Mutant notes: an Fv against the ribbon-helix-helix domain-containing protein

A phenylalanine on a helix, its ring open to a binder, is the landmark of this site on the ribbon-helix-helix domain-containing protein. Everything here about structure or binding was computed by a structure prediction model, and none of it was measured in an assay.

Target sequence (possibly one domain of the full protein): MCEIYSGAEVELFALKSKSVRIDGVVTSVRLEAVFWKVIEDIASESDISVAEFLTRIYNEVIEKRGEVGNFTSLLRVACTTYLNGGQRISLS
Starting Fv, VH then VL: VH: DVQLQESGPSLVKPSQTLSLTCSVTGDDILLKFWSWIRKFPGNRLEYMGYVFLVSIAKYNPSLKSRISITRDTSKNQYYLDLNSVTTEDTATYYCANTQLDYWGQGTLVTVSA VL: DIVLTQSPATLSVTPGNSVSLSCRASQSVSSYLHWYQQKSHESPRLLIKTASTLESGIPSRFSGSGSGTDFTLSINSVETEDFGMYFCQQSRTRLHTFGGGTKLEIK

Modelled complex:
Amino acid sequence: MCEIYSGAEVELFALKSKSVRIDGVVTSVRLEAVFWKVIEDIASESDISVAEFLTRIYNEVIEKRGEVGNFTSLLRVACTTYLNGGQRISLS
Amino acid sequence: DVQLQESGPSLVKPSQTLSLTCSVTGDDILLKFWSWIRKFPGNRLEYMGYVFLVSIAKYNPSLKSRISITRDTSKNQYYLDLNSVTTEDTATYYCANTQLDYWGQGTLVTVSA
Amino acid sequence: DIVLTQSPATLSVTPGNSVSLSCRASQSVSSYLHWYQQKSHESPRLLIKTASTLESGIPSRFSGSGSGTDFTLSINSVETEDFGMYFCQQSRTRLHTFGGGTKLEIK
Repeated sequence: MCEIYSGAEVELFALKSKSVRIDGVVTSVRLEAVFWKVIEDIASESDISVAEFLTRIYNEVIEKRGEVGNFTSLLRVACTTYLNGGQRISLS
Repeated sequence: DVQLQESGPSLVKPSQTLSLTCSVTGDDILLKFWSWIRKFPGNRLEYMGYVFLVSIAKYNPSLKSRISITRDTSKNQYYLDLNSVTTEDTATYYCANTQLDYWGQGTLVTVSA
Repeated sequence: DIVLTQSPATLSVTPGNSVSLSCRASQSVSSYLHWYQQKSHESPRLLIKTASTLESGIPSRFSGSGSGTDFTLSINSVETEDFGMYFCQQSRTRLHTFGGGTKLEIK
């Protein structure tokens, strides 16, 4: 899992923007390409589109917190948690 | 510290749906994996499945058509629904984080006519 | 599916003696193998994580070893409080699996 950062390719850091419509409002999400790849995997596992995944998590955050805050930071944490797969990290 | 507490009926009739709630305190369920496990009378443990984010849930193949695990992040709760139960579903049900280092105390559910 | 086979199913021991419990996986789980103790009317308690790392608060008489497919939980000088069920669990996959358990009982 951590190998994604070793020998880092420039393309993994490329910022990519995607637009998503949430309650009629188009929102632009800008993330490093590596995270878009992870988001695609998450959405595919759930049999939904990336746009639908982003919409659902955005709305869930609103329901929980009343506001979204730093959405891209939240998405990066979600990707990291997904890649970790619920494994515990040992720092022996 | 993280604490988990199961709640729901202790007796369910065959063919009904078993519905349980796990209430989580000391941690936010939003960005983490959360699990259901059950222990049968013969001391066998079965990992039932997990939920992550809005629509990611995976289930033990033996339960796939009968099980649903969902969550409500505003209540910091997640749920187990097990449809069409039989007496073979009599077990102690646990909620736990996915690392399985935090467990609820368990709730015995008996399926009986 | 990754099947975990625990042996023996029951192990009778006199307190003060040492024991080893086996867990074998049907395919490699690397080091993603964990050990739990469960006493009557209690929730499972994590003992050993990641094959060999002792969980905080667990007595040092417990130790774990192995990687890949063959794993061992060792209890040095069994105490009366150690009797109960022991389970191995793999987390190599998100759908975890448990071994069938070993019952540790007084001889």

The landmark is F53. On the target's helices, I57, V61, L74, V77, A78 and Y82 lie around it and make a largely greasy surface. Charged residues border it: E45 on one side, and E60, E63, K64 and R65 on another. A loop, G85 to R88, closes the site with two glycines, a glutamine and an arginine. In the starting Fv, VH covered most of this. L31 and L53 sat on the greasy surface, D28 paired with K64 and R65, and Q99 reached the loop. VL added S91 at Q87 and R94 at E45. Residues are numbered sequentially along each chain. Each mutant below was compared with the running best, which at first was the starting Fv.

1. VH L30R + L31G. With this pair of edits, the overall complex was predicted to be much more loosely bound, so the running best stayed. Before the edits, L30 rested on the target's V61, and L31 covered L74, V77 and A78. The new R30 lay along K64, positive beside positive, and G31 made only slight contact with T81. The D28 salt bridge with R65 also went. A likely reason is that greasy side chains were lost from a greasy surface, though the two edits were not separated.

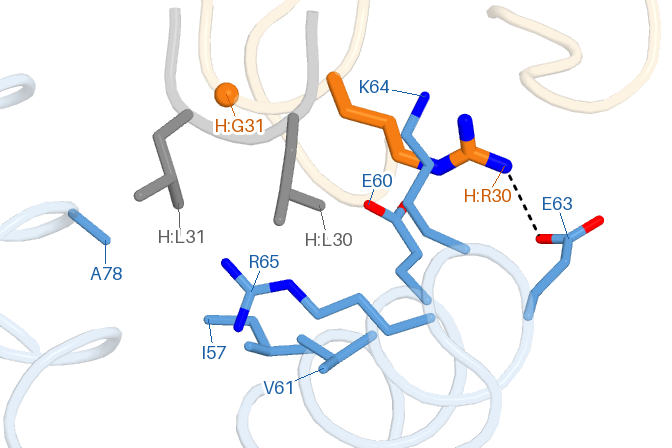
VH L30R and L31G near the target's V61, K64 and A78, with the old side chains in gray, the new ones in orange and the target's residues in blue. Throughout, dashed lines are the polar contacts of just the one model drawn; a bond that most other predictions lack is treated as absent in the text.

2. VL T53F + S91K. The double mutant's engagement with the target likely faded, and neither edit was kept. T53 had no steady contact with the target, and F53 in VL had none either. S91 was different: it had hydrogen-bonded to the target's Q87 through both its backbone and its side chain, and K91 kept neither bond. VH F52 and L53 also lost some contact with T81 and A78. The inference is that a long, charged lysine was a poor substitute for a small serine beside Q87.

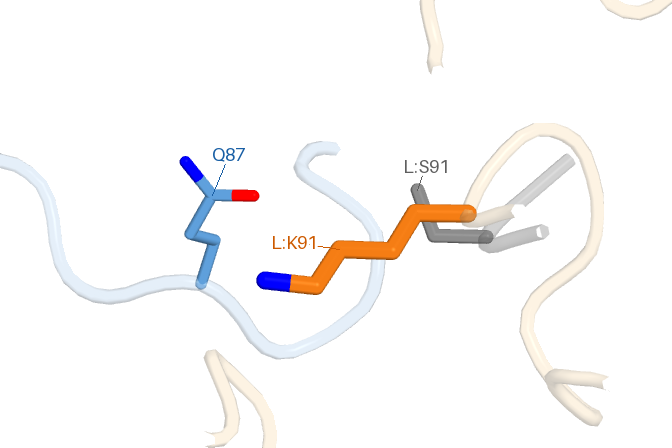
VL S91K beside the target's Q87.

3. VH D28E + VL R94Y. With the running best as the baseline, this mutant was predicted to lower affinity for the target, and it was set aside. E28 still met K64 and R65, as D28 had. The larger change was in VL, where R94 had formed a salt bridge with the target's E45 and touched Y82 and G85, while Y94 held no steady contact. Tyrosine has no positive charge to offer E45, which may explain the drop in this version of the design.

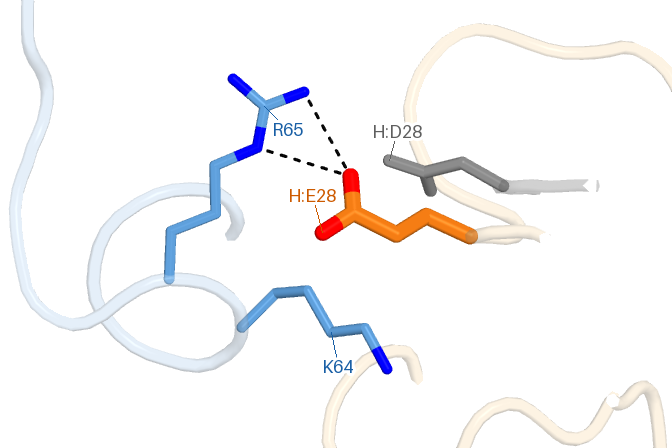
VH D28E beside the target's K64 and R65.

4. VH L30K + VL K49E. As a variant of the running best, this mutant was predicted to be a far weaker binder of the target, and the running best did not change. L30 had rested on V61, but K30 lay against K64 instead. D28 lost its salt bridge with R65, and N76 its hydrogen bond to K64. In VL, K49 had only grazed R88, and E49 met nothing steadily. The probable cause is a positive charge placed next to K64 in exchange for a greasy contact.

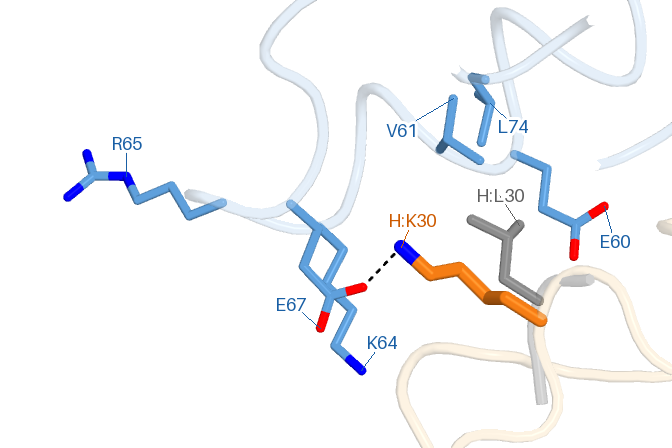
VH L30K among the target's V61, K64 and R65.

5. VH V54N + Q99S + VL S91N + R92L. It seems that this mutant would bind the target less strongly than the running best, so none of the four edits was kept. V54 had sat against the target's F53, R56 and I57, whereas N54 only brushed R56 and E60. S99 touched Q87 but lost Q99's contacts with G86 and R88. N91 kept little of S91's hold on Q87, and position 92 had no steady contact before or after. A polar asparagine probably suited F53 and I57 less well than valine, but the other edits may have contributed.

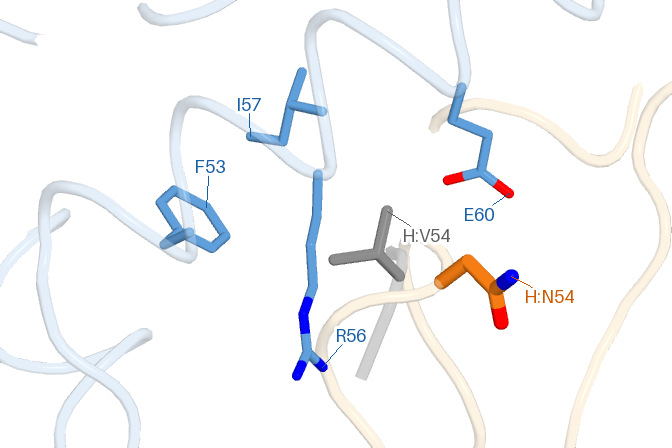
VH V54N near the target's F53, R56, I57 and E60.

6. VH L31F + F52N + L53M + Q99D. Flagging this mutant: probably tighter than the running best. All four edits were carried forward, and the Fv settled in a shifted pose. F31 covered I57, V61, L74, V77, A78 and T81, a wider area than L31 had. N52 gave up the contacts of F52 with T81 and Y82 for a hydrogen bond to S46. M53 reached I42, F53, I57 and Y82, and D99 kept its hold on R88. The larger aromatic at 31 plausibly helped by filling more of the greasy surface, but no single edit can take the credit.

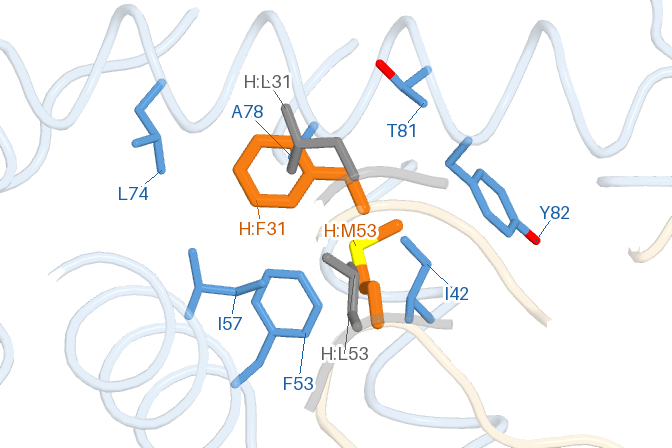
VH L31F and L53M over the target's F53, I57, A78 and Y82.

7. VH M53F + D99N. With these two edits, the overall complex was predicted to be much more loosely bound, and the running best kept M53 and D99. The contacts do not explain a drop of that size. F53 in VH touched more of the target than M53 had, adding A78 and T81. N99 left R88 and hydrogen-bonded to Q87 instead, while F33 gained contact with G86. On the other side of the ledger, F31 lost its contacts with V77 and T81.

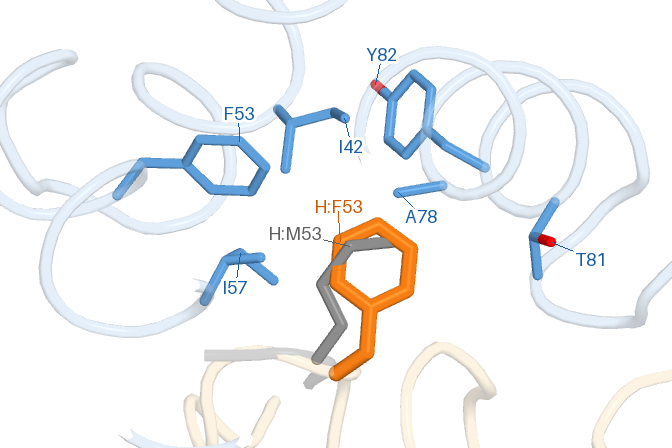
VH M53F among the target's I42, F53, I57, A78, T81 and Y82.

8. VH K32R + M53L + D99N + VL Y32N. The quadruple mutant's engagement with the target likely faded, so it was not adopted. L53 in VH touched only A78, where M53 had spanned I42, F53, I57 and Y82. R32 made fainter contact with T81 than K32 had. N99 sat on Q87 and gave up R88, and in VL the contact of Y32 with I89 disappeared. The shorter leucine probably left more of the greasy surface uncovered, although the other three edits cannot be ruled out.

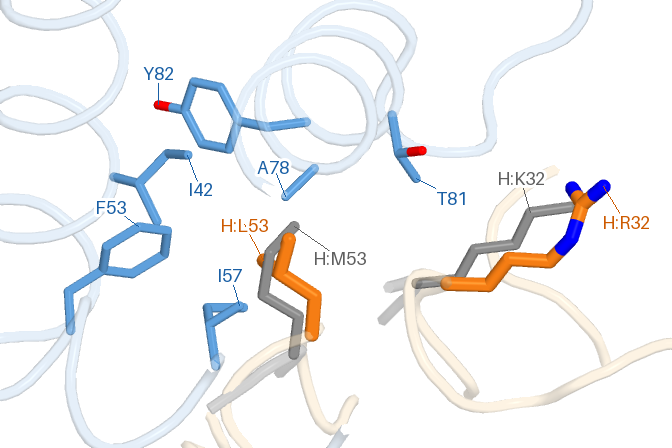
VH M53L and K32R near the target's F53, I57, A78 and T81.

9. VH F33Y + VL Y32D. With the running best as the baseline, this mutant was predicted to keep affinity for the target about level, and it was not carried forward. F33 had rested on Y82. Y33 moved to G86 and added a hydrogen bond to E45. D32 in VL lost the contact of Y32 with I89, while VH D27 gained a salt bridge with R88. Gains and losses may simply have balanced, since tyrosine keeps the aromatic ring and adds a polar group.

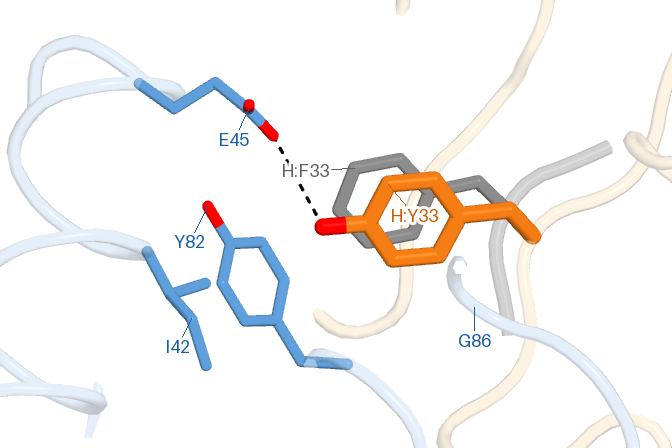
VH F33Y near the target's E45, Y82 and G86.

10. VL R92H + R94S. As a variant of the running best, this mutant was predicted to be an equally effective binder of the target, and both arginines stayed. R94 had formed a salt bridge with E45 and a hydrogen bond to Y82, and S94 kept only a faint touch on E45. H92 gained a backbone hydrogen bond to S90. In VH, D28 now lay against K64 and M53 against A78. The inference is that the charge pair at E45 mattered little in this version, unless the other changes made up for its loss.

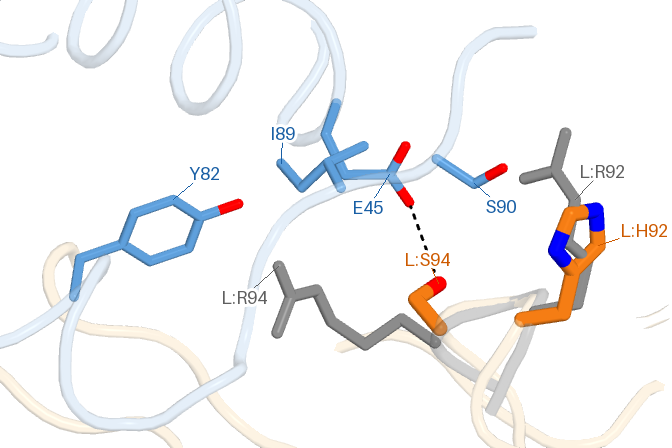
VL R94S and R92H near the target's E45, Y82 and S90.

11. VH S55N + D99S. It seems that this mutant would bind the target more strongly than the running best, and both edits were carried forward. N55 gave up the hydrogen bond of S55 to E60 and only skimmed R56 and E60. S99 let go of R88 and hydrogen-bonded to Q87. Around them, F33 gained a backbone-to-backbone hydrogen bond with G86, and D28 drew against K64, while K32 lost T81 and M53 lost I42. With losses and gains this mixed, the contacts do not say which edit helped.

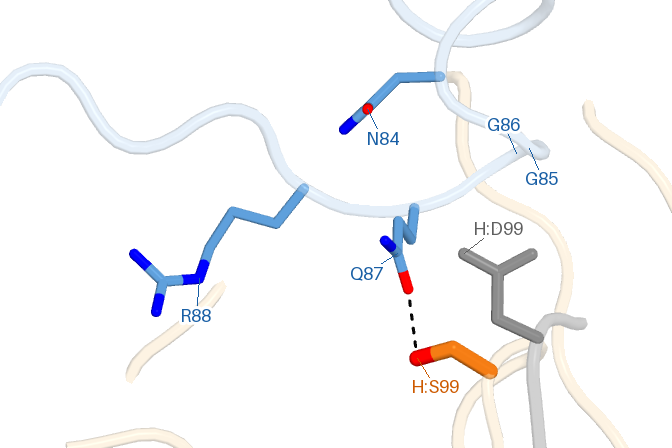
VH D99S beside the target's loop residues G86, Q87 and R88.

12. VH K32S + N55E + T98K + S99T. Flagging this mutant: probably indistinguishable from the running best, which was kept. S32 replaced K32's contacts with Q87 and R88 by a side-chain hydrogen bond to the backbone of R88. E55 put a negative charge near E60. K98 kept G86 but lost Q87, and T99 touched Q87 without the hydrogen bond of S99. D28 switched its salt bridge from K64 to R88. These changes may have cancelled out.

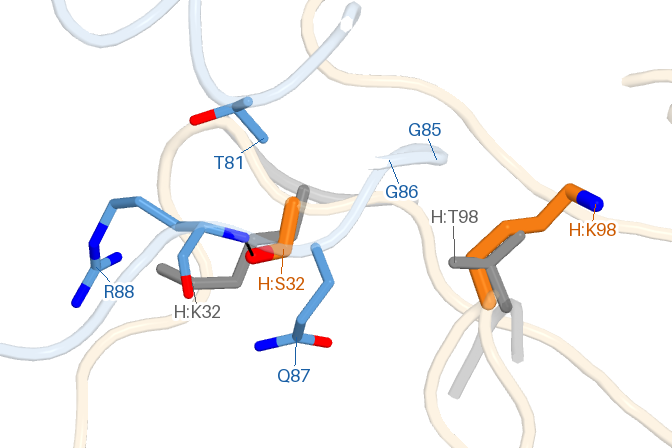
VH K32S and T98K at the target's G86, Q87 and R88.

13. VH K32Y + N55S + T98D + S99N. With these four edits, the overall complex was predicted to be much more loosely bound, so the running best stood. Several contacts had in fact improved: Y32 touched T81, G86, Q87 and R88, S55 regained a hydrogen bond to E60, and N99 still bonded to Q87. The clearest loss was at 98, where T98 had rested on G86 and Q87 and D98 only grazed G85. A charged aspartate may be a poor fit there, but that alone hardly accounts for the size of the drop.

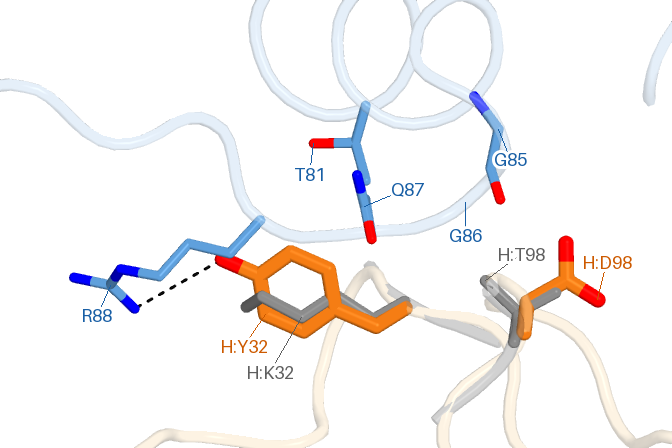
VH K32Y and T98D around the target's T81, G86, Q87 and R88.

14. VH L30R + F31T + V54A + T98R. The quadruple mutant's engagement with the target likely faded badly, and all four edits were dropped. In the running best, L30 rested on E60 and V61, F31 covered the greasy surface from I57 to T81, V54 lay on F53, R56 and I57, and T98 touched G86 and Q87. The model could not place any of the four new side chains reliably, so there are no new contacts to read. Removing the large aromatic at 31 is a plausible contributor.

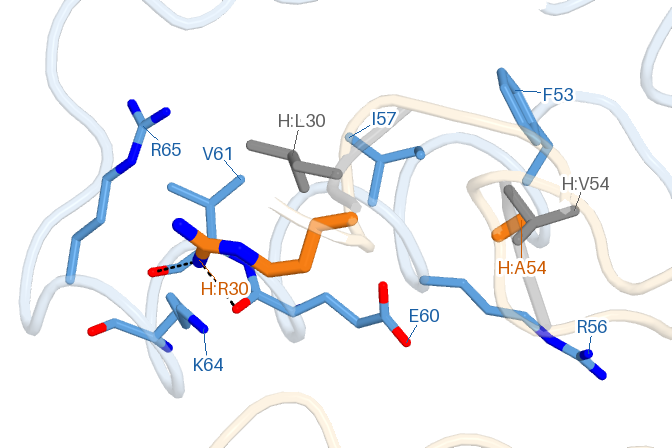
VH V54A and L30R near the target's F53, I57, V61 and K64.

15. VH L30V + F31M + K58G + S99N. With the running best as the baseline, this mutant was predicted to lower affinity for the target, and nothing was carried forward. M31 still covered I57, V61, L74 and V77 but lost A78 and T81. V30 exchanged V61 for K64. K58 had paired with D47 and hydrogen-bonded to the backbone of E45, and G58 touched nothing steadily. N99 stayed on Q87. The likely reason is that smaller side chains left less of the site covered.

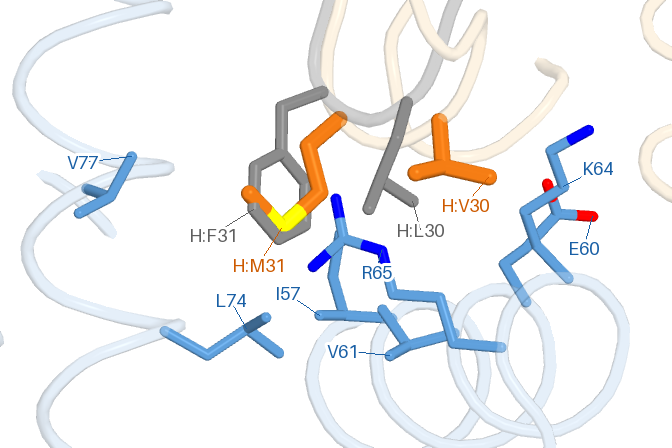
VH F31M and L30V near the target's V61, K64, L74 and V77.

16. VH F31L + F33Y + N52L + T98D. As a variant of the running best, this mutant was predicted to be a far weaker binder of the target, and it was discarded. The pose shifted. L31 touched only V77 and A78, a fraction of what F31 had covered. L52 lay on Y82 and lost the hydrogen bond of N52 to S46. Y33 found T81, Y82 and G85, but D98 met nothing steadily. Leucine probably filled the greasy surface less well than phenylalanine, with the other edits possibly adding to the loss.

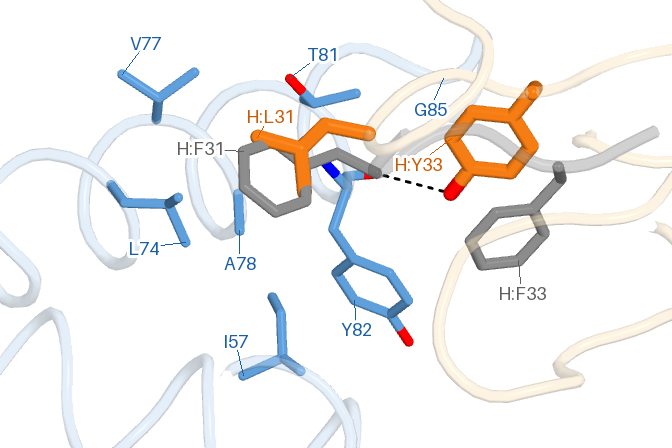
VH F31L and F33Y near the target's I57, V77, A78 and Y82.

17. VH M53P + V54D. It seems that this mutant would bind the target far less strongly than the running best, so M53 and V54 stayed. M53 had covered F53, I57, A78 and Y82 on the target, and V54 had rested on F53, R56 and I57, with a backbone hydrogen bond to R56. Neither new residue could be placed reliably, so the new contacts are unknown. A negative charge at 54, facing F53 and I57, would be expected to fit poorly, though proline at 53 may matter as much.

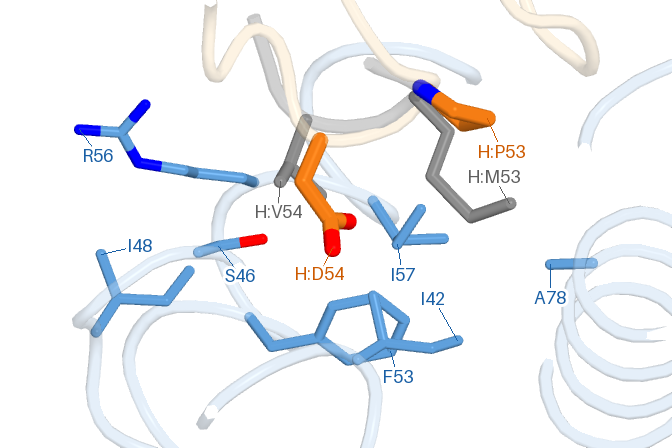
VH V54D and M53P near the target's F53, R56 and I57, with the variant laid onto the earlier design's pose.

18. VH F33M + M53L. Flagging this mutant: probably far looser than the running best, which was left unchanged. M33 kept G86, including the backbone-to-backbone hydrogen bond, but lost Y82. L53 in VH touched I42 and A78 and gave up F53, I57 and Y82. F31 also lost V77 and T81. The likely reason is thinner cover of the greasy surface, and the two edits cannot be told apart.

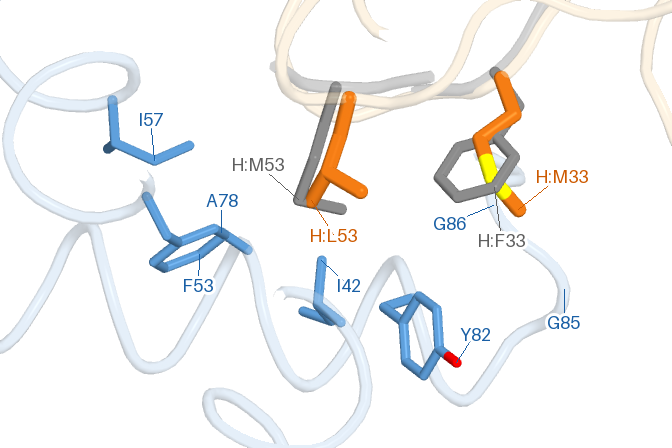
VH M53L and F33M near the target's F53, I57, Y82 and G86.

The overall best was therefore the mutant from paragraph 11, predicted to bind far more strongly than the starting Fv. It differs from the start by VH L31F + F52N + L53M + S55N + Q99S, with VL unchanged.

Final design, VH then VL: VH: DVQLQESGPSLVKPSQTLSLTCSVTGDDILFKFWSWIRKFPGNRLEYMGYVNMVNIAKYNPSLKSRISITRDTSKNQYYLDLNSVTTEDTATYYCANTSLDYWGQGTLVTVSA VL: DIVLTQSPATLSVTPGNSVSLSCRASQSVSSYLHWYQQKSHESPRLLIKTASTLESGIPSRFSGSGSGTDFTLSINSVETEDFGMYFCQQSRTRLHTFGGGTKLEIK

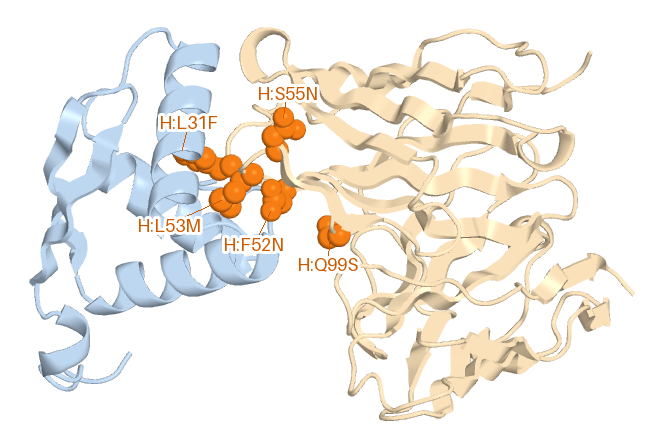
The whole final complex, with the target in pale blue, the binder in pale orange and the side chains that differ from the start shown as orange spheres.

What this target wants from a binder

The predictions favor a VH-led interface built on greasy contact with the target's helices. VH 31 is central: phenylalanine spans I57 to T81, and every mutant that put glycine, threonine, methionine or leucine there in its place or in place of the original leucine fell behind, though always alongside other edits. VH 53 favors methionine. Leucine, phenylalanine and proline all came with losses, and since phenylalanine made ample contact, more contact is not a sufficient guide. VH 54 favors valine against F53 and I57, and polar, charged or smaller replacements are best avoided.

VH 30 favors leucine near V61. Lysine or arginine there sits close to K64 and should be avoided, while an acid at VH 28 suits that lysine. An aromatic at VH 33 looks sound beside Y82 and G86. Tyrosine held level in one mutant and appeared in a much weaker one, so phenylalanine is the safer choice.

Around the edge, small or polar side chains are favored. Asparagine at VH 52 can bond to S46, and lysine at VH 58 can meet D47. At VH 98, threonine suits the glycine loop, and aspartate was present in two large losses. At VH 99, serine at Q87 belongs to the best design, yet it also appeared in a weaker early mutant, so its value depends on its surroundings. Asparagine there never appeared in an improved mutant. In VL, serine at 91 looks worth keeping for Q87, while arginine at 94 pairs with E45 but may be dispensable. Most edits were tested in company, so these preferences are best treated as starting points for single-edit tests.